# Design review of a minibinder against the glycerol metabolism activator

Target, the bacterial glycerol metabolism activator: MDAAPTILVADDHPLLRAAVLHALRDSLGQIRVIEAATASALAPALDAHPEIELVLLDLTMPGARGLSSLVWLRGERPELPVVVISSNDHPRTVRRVQQFGAAGFISKSAPADSIGQAVANVLDGGSWFPPLTAERSEEDAQLAARLAQLTPQQFRVLLGIADGLLNKQIAHQLGLAENTVKVHVTAILKKLECHSRTQAAVLVKALEREDEA

Starting binder: MTPFELALAYYLRVSEEAKQRAQAWDAELRRQGASEAALQHAYRLYLKGQAFLGRRYQQMVRDIEERLRQ

Predicted complex (target, then binder):
């Protein structure tokens, strides 16, 4: 007998989060929900709850890094489907979310019952996207493939680079030796085909923008 | 490497990583004295994860085939 599905809901909008939780329970019945109100709560939640079966990710919560959060989740748990919720449902954005490996996309303006339907569909092995009318970007496909080569620790180092931290500061934050960070930086630049630390930071900052059209 | 070889290498790597995580979780559950139902649940989640990875691999192959027809 299967236990009720456990869903991580990463959303910081209290009223929207309550509506999302209500819609999930209406559609799925008994579910277990783990909540993360900030991007920094994602890693502890995944570590504490290996039983999480799906992540519902808001790209705009505090500390959110846009598509960087999606890429991090895909690197940390590639077997774990992620459904993105976003107020930005421009066709190009939806296509990018798909190309960076999400299993589904839900507009925040969508009817609340569609949230439960989307999650149920993805839990059953499907995908859930509005019509994908924007053309695939070869540049995005190549970037997604390169980012997929990073280990979770390497992606954490990359995020520190994007924040403008020195290697010593990154090492302190991650509990690593400074030489270990230097080795990771070298590997990151090679995997991303970047010539400099600055170029890598620019790539990550481009992933963090929500309102790109 | 060809695009097909890259897609296969990625799939095999992430499938093996997911297997190792599932084995670690199974070992921890057994150490904690988890019920047989809890062990079976964890195993079903592992199988669901593997099915998801397989579908993503199939989609990558279809995308490559589509691009090569151009």
């Amino acid at each position: 007998m299967d236990a009720a599905p456990t869903i991580l809901v990463a959303d910081d909008h209290p009223l929207l989060r309550a509506a999302v939780l209500h819609a999930l329970r209406d559609s799925l019945g008994q579910i277990r929900v783990i909540e993360a109100a900030t991007a920094s709560a994602l890693a502890p939640a995944l570590d504490a709850h290996p039983e999480i079966e799906l992540v519902l990710l808001d790209l705009t919560m505090p500390g959110a890094r846009g598509l960087s959060s999606l890429v991090w989740l895909r690197g940390e748990r590639p077997e774990l489907p992620v459904v993105v919720i976003s107020s930005n449902d421009h066709p190009r954005t939806v296509r990018r979310v798909q190309q960076f490996g999400a299993a589904g996309f839900i507009s925040k303006s969508a009817p609340a019952d569609s949230i439960g339907q989307a999650v149920a569909n993805v839990l059953d092995g499907g995908s859930w996207f509005p019509p994908l009318t924007a053309e695939r970007s070869e540049e995005d496909a190549q970037l997604a493939a390169r980012l997929a080569q990073l280990t979770p620790q390497q992606f954490r180092v990359l995020l520190g680079i994007a924040d403008g931290l020195l290697n010593k500061q990154i090492a302190h934050q991650l509990g690593l030796a400074e030489n270990t960070v230097k080795v990771h930086v070298t590997a990151i630049l090679k995997k991303l085909e970047c010539h400099s630390r600055t170029q890598a930071a620019v790539l990550v900052k481009a992933l963090e923008r929500e309102d790109e059209a | 490497m060809t695009p097909f070889e890259l897609a296969l290498a990625y799939y095999l790597r992430v499938s093996e990583e997911a297997k190792q995580r599932a084995q670690a979780w199974d070992a921890e559950l057994r150490r904690q004295g988890a019920s047989e139902a809890a062990l079976q649940h964890a195993y079903r989640l592992y199988l669901k994860g593997q099915a998801f990875l397989g579908r993503r691999y199939q989609q990558m192959v279809r995308d490559i085939e589509e691009r090569l027809r151009q």

All structures and binding outcomes here were computed by a model, not measured.

1. L45F and G49T were evaluated together, and this mutant was predicted to bind far more weakly than the starting design, which remained the incumbent. On the binder's second helix, L45 had rested against target E51 and E53, while G49 grazed target E79. The mutant could not be placed reliably, perhaps because the added bulk crowded this acidic patch.

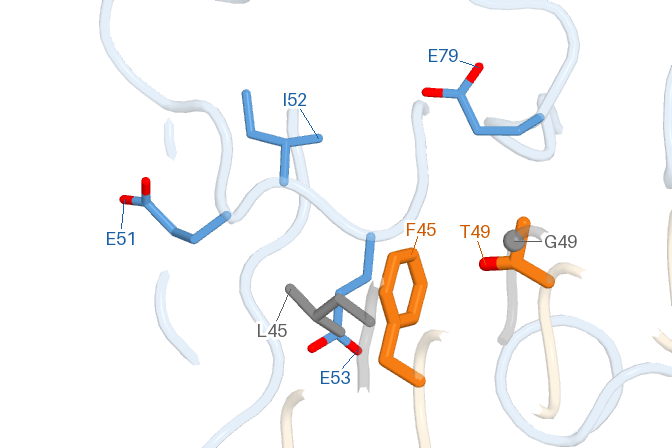
L45F and G49T, with old side chains in gray, new ones in orange, and target E51, E53 and E79 in blue. Only one of the repeated predictions is pictured each time, with dashes for its possible hydrogen bonds; only those that persist from model to model count as bonds in the text.

2. Of the incumbent and the R21T/R44M/F52H mutant, the better predicted binder was the incumbent, by far. R21 and R44 had formed salt bridges with target E79 and D2 respectively, and F52 had lain against target E79, P81 and A103. No dependable complex emerged; lost charge pairing or the more polar ring could have been responsible.

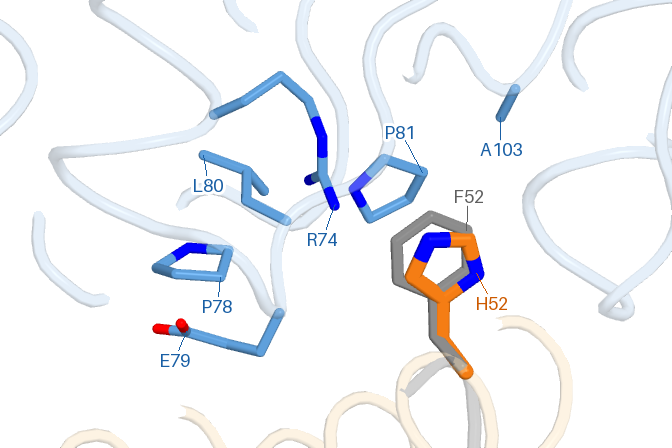
F52H laid onto the incumbent's pose, near target E79, P81 and A103.

3. The L6Q/H41R/R56M mutant was built from the incumbent and, being the stronger binder in the model, replaced it. R56 had hydrogen-bonded to the backbone of target G101 but sat near the positive target R74. M56 still touched G101, plausibly without that repulsion, and binder F52 gained contact with target L80. Position 41 stayed against target A3, and position 6 had no regular partner. No change could be credited alone.

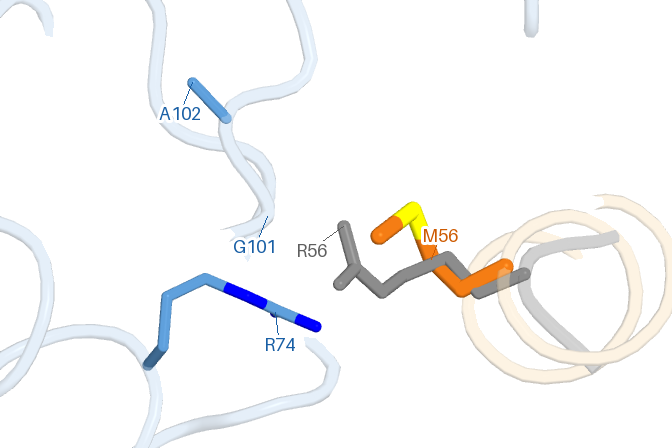
R56M beside target R74, G101 and A102.

4. With R21M and R67F engineered in, the binder was predicted to be a much looser partner than the incumbent. The arginines had paired with target E79 and E138 respectively. Uncharged side chains cannot form those salt bridges, which may explain why the model found no clear binding mode.

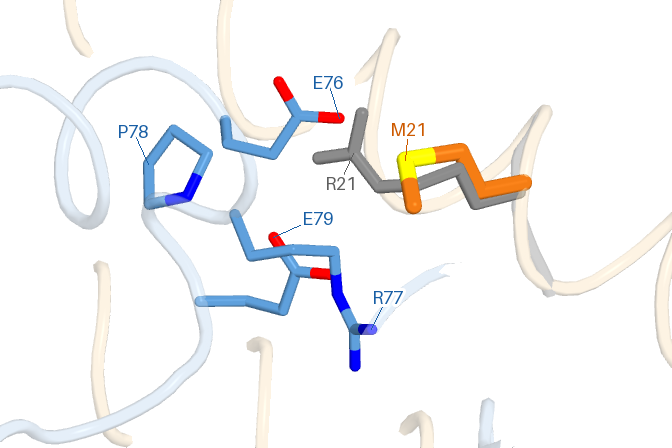
R21M laid onto the incumbent's pose, near target R77 and E79.

5. When L45H, L53N and R67E were applied, predicted binding weakened sharply, and the binder's placement became uncertain. Polar groups replaced L45, against target E51 and E53, and L53, against target P78 and E79. Binder E67 may also have repelled target E138, the former partner of R67.

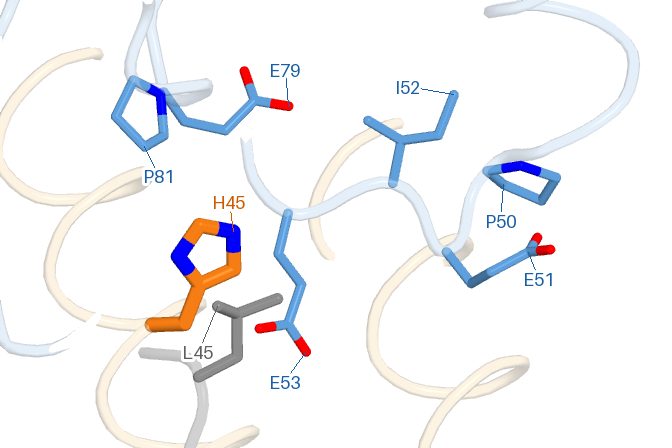
L45H near target E51, E53 and E79.

6. The L53I/M60A mutant lost much of the incumbent's predicted affinity. L53 had touched target P78 and E79, whereas M60 had no lasting contact. The mutant gave no trustworthy complex, and the old contacts did not explain so large a loss.

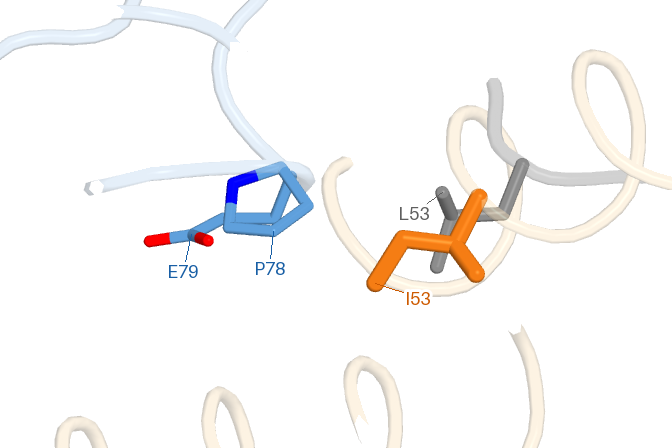
L53I beside target P78 and E79.

7. R44E, L53I and R67K were evaluated next, and this binder was computed to bind far more weakly than the incumbent. Its orientation was unresolved. R44 had no steady partner in the incumbent, but a glutamate there might be unwelcome near an acidic surface, and the shorter K67 might reach target E138 less well. The part played by L53I could not be separated.

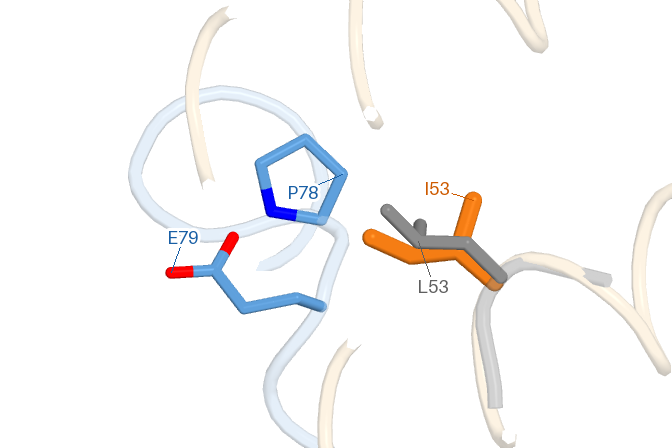
L53I laid onto the incumbent's pose, with target P78 and E79.

8. Between the incumbent and the Y11H/L53I mutant, the better predicted binder was the mutant, which became the incumbent. I53 kept the leucine's contacts with target P78 and E79, and binder F52 now also reached target R74. Neither residue at position 11 engaged the target consistently. Isoleucine was therefore acceptable at 53 in this setting, although either change could have produced the gain.

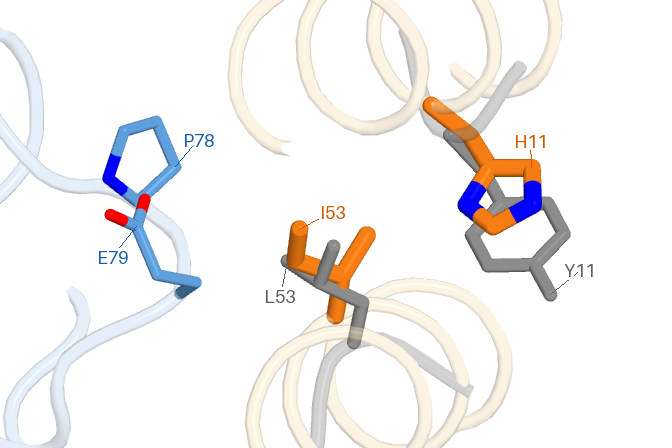
L53I and Y11H, with target P78 and E79.

9. Built from the new incumbent, the A18P/Q59M mutant was by far the weaker binder in the model. A18 had sat against target E79, while Q59 had no regular partner. Proline lacks the backbone NH that a helix needs, so a distorted first helix was a plausible reason that no convincing complex was found.

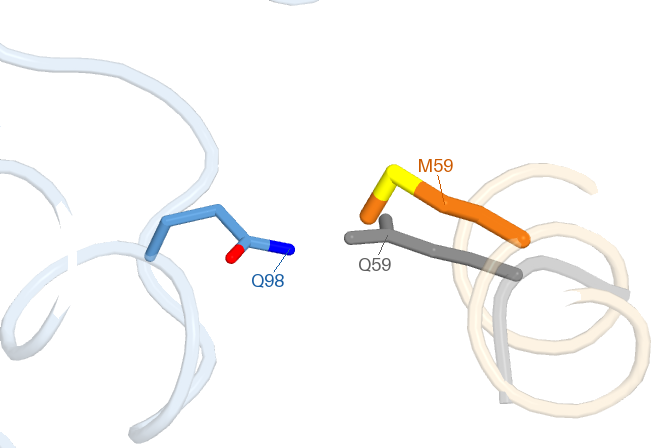
Q59M laid onto the incumbent's pose, near target Q98.

10. Introducing L45W and R55K made the binder a looser predicted partner than the incumbent. W45 kept contact with target E53 but lost E51. K55 retained the hydrogen bond to the backbone of target G125 but no longer packed against it. Binder K48 also switched its salt bridge from target E53 to D124, possibly displaced by the large indole one helical turn away.

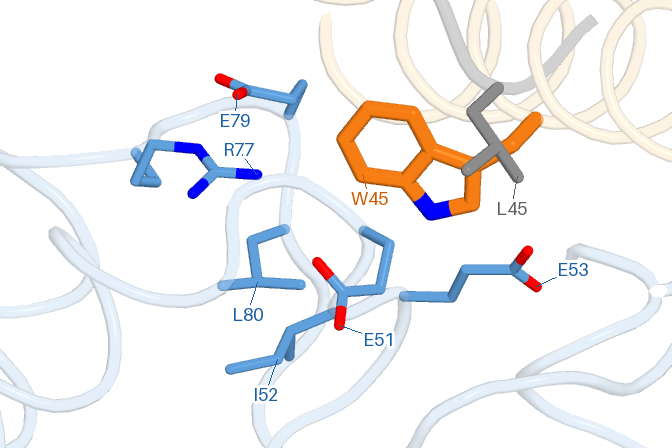
L45W near target E51, E53 and E79.

11. When T2N, G54L and M60A were applied, predicted binding stayed about the same, and the incumbent was kept. Loop position 2 and second-helix positions 54 and 60 made no persistent target contact before or after. Both changes in mutant 6 had now been tolerated in other combinations, leaving that loss unexplained.

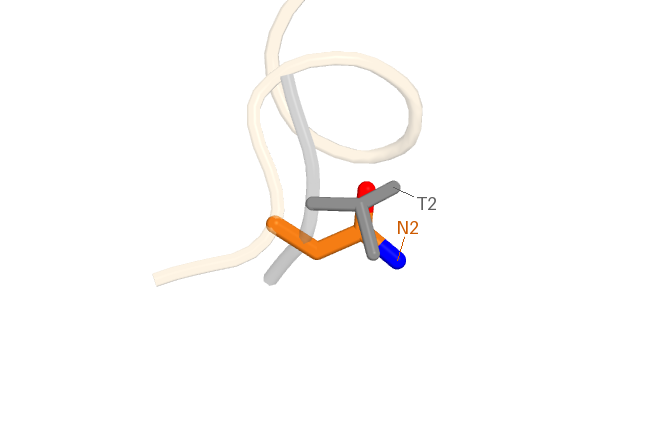
T2N, with no target residue close enough to draw.

12. The T2N/G54L mutant roughly kept the incumbent's predicted affinity and was not carried forward. Again, neither position engaged the target steadily. Comparison with mutant 11 suggested that M60A made little difference in this background.

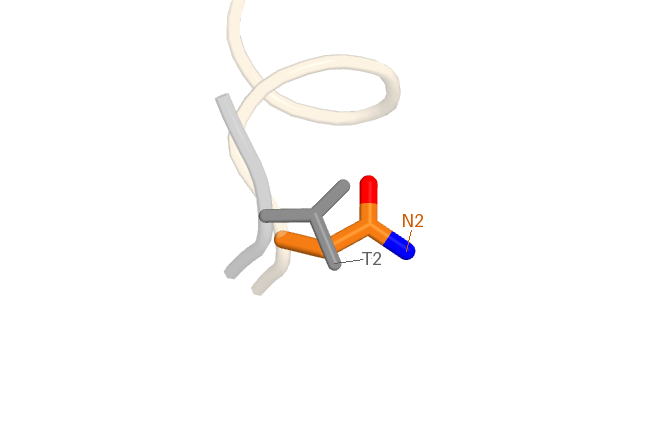
The T2N site, with no target residue within drawing range.

13. R41I, F52Q and D63E were evaluated together, giving far weaker predicted binding than the incumbent. R41 had hydrogen-bonded to the backbone of target A4, D63 had paired with target R136, and F52 had nestled among target R74, E79, L80, P81 and A103. The mutant had no well-defined placement. Losing the ring was a likely contributor, though it was not tested alone.

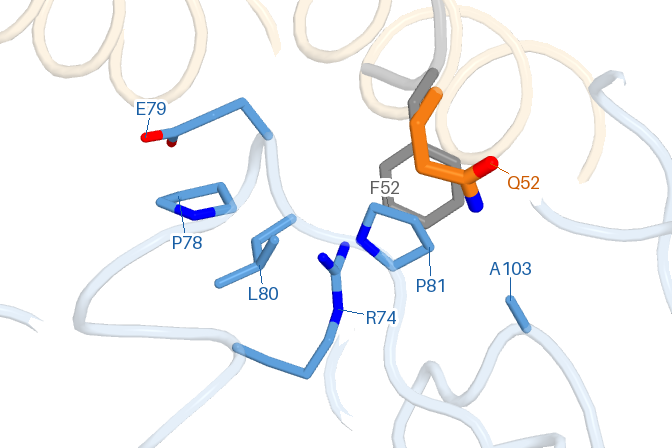
F52Q laid onto the incumbent's pose, among target R74, E79, L80, P81 and A103.

14. Of the incumbent and the F52Q/R67Y mutant, the model strongly favored the incumbent. A flexible polar amide again replaced the phenyl ring, and tyrosine could not reproduce the salt bridge from R67 to target E138. With no credible complex to inspect, either loss remained a possible cause.

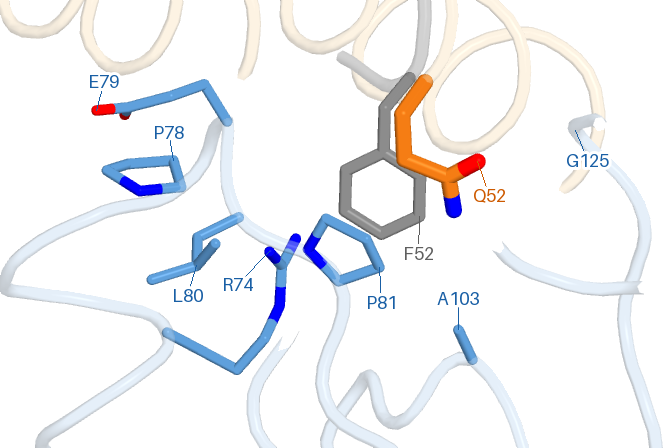
F52Q laid onto the incumbent's pose, near target P81, A103 and G125.

15. The L45Q/F52R mutant, made from the incumbent, was much the weaker predicted binder. Q45 touched target E53 but not E51, while R52 lay against target P81 and G125 and hydrogen-bonded to the backbone of V122. The binder shifted, gaining contacts through Y10 and R41 but losing, among others, the salt bridge from K48 to target E53. Nonpolar side chains at one or both positions may have helped seat the helix.

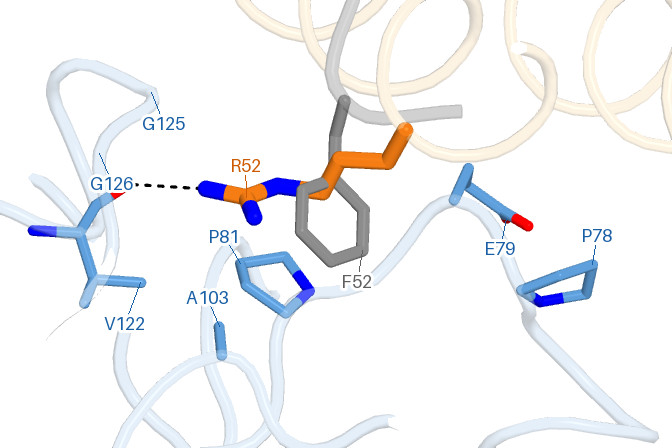
F52R near target P81, V122 and G125.

16. With W25Q, K48V and D63Q engineered in, the binder was expected to be a far looser partner than the incumbent. W25 had covered target P50 and E51, K48 had bonded to target E53 and the backbone of L123, and D63 had paired with target R136. Removing aromatic packing and complementary charges together probably explained why the model could not settle on a complex.

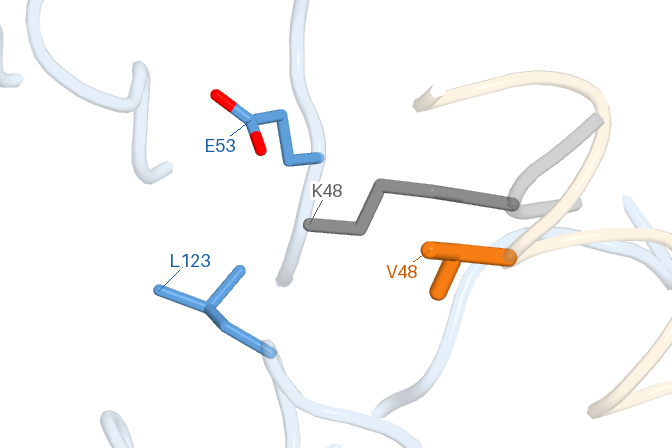
K48V beside target E53 and L123.

17. When R13Y and K48R were applied, modelled binding weakened greatly. Y13 lost the arginine's hydrogen bond to the backbone of target A148 and found no stable substitute. R48 kept the salt bridge with target E53 but not the bond to the backbone of L123. The binder shifted, suggesting that these backbone bonds had helped position it.

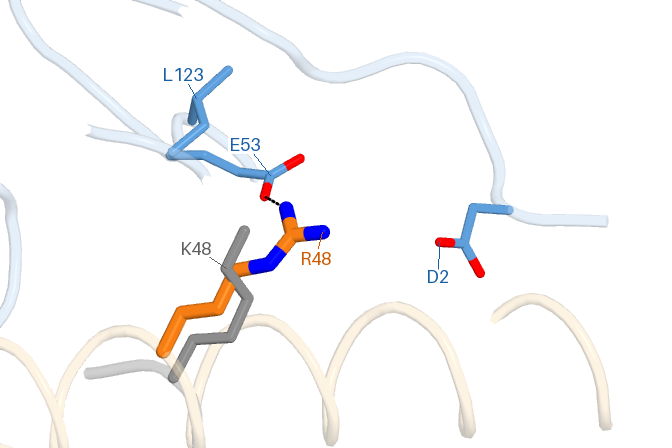
K48R near target D2, E53 and L123.

18. The W25Y/K48R/G49Q mutant lost a great deal of predicted affinity relative to the incumbent. Y25 still covered target P50 and E51, and R48 again paired with target E53 without bonding to L123. Q49 pressed on target E79, while binder I53 lost target P78. Crowding at position 49 would fit both this result and mutant 1, but it was never isolated.

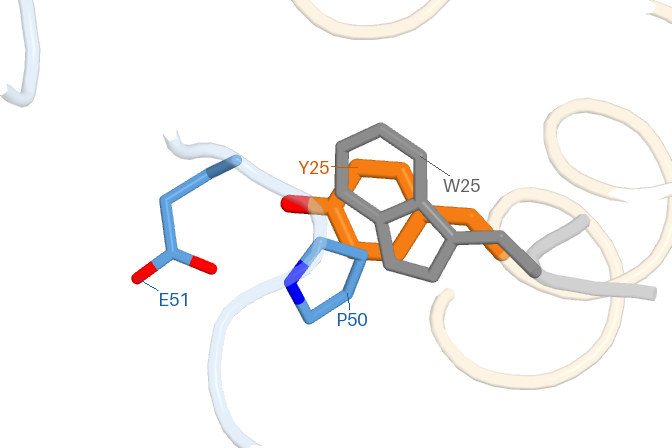
W25Y beside target P50 and E51.

The best design overall was mutant 8, which carried L6Q, Y11H, H41R, L53I and R56M and was predicted to bind far better than the start, with a confidently modelled interface.

Final binder: MTPFEQALAYHLRVSEEAKQRAQAWDAELRRQGASEAALQRAYRLYLKGQAFIGRMYQQMVRDIEERLRQ

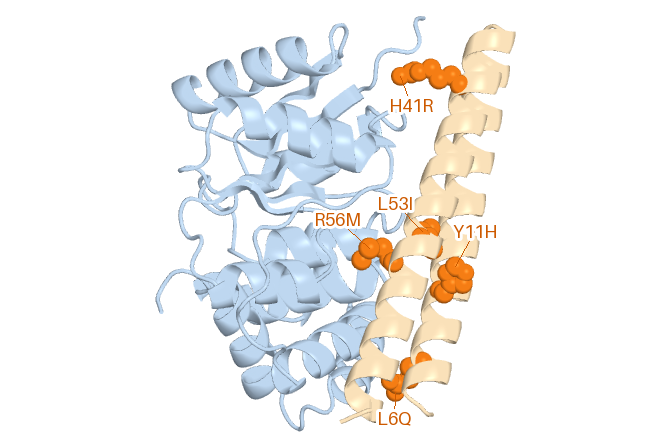
The whole final complex, with the target in pale blue, the binder in pale orange, and side chains that differ from the start as orange spheres.

Every mutant combined changes, so preferences at single positions remain inferences. The predictions favored a nonpolar center on the binder's second helix: phenylalanine at 52 against target P81 and its neighbors, leucine at 45 against target E51 and E53, and isoleucine or leucine at 53 against target P78. They also favored an uncharged methionine at 56 near target R74, an aromatic ring at 25 over target P50, and small residues at 18 and 49 beside target E79.

Around that center, the favored designs matched charges, pairing binder R21, K48, D63 and R67 with target E79, E53, R136 and E138 respectively, while binder R13, K48 and R55 hydrogen-bonded to the target's backbone. Binder positions 2 and 54 tolerated change. The predictions argued against polar replacements at 52, polar or bulkier ones at 45, added bulk at 49, proline at 18 and removal of those salt bridges, and even charge-preserving swaps such as K48R appeared only in weaker mutants.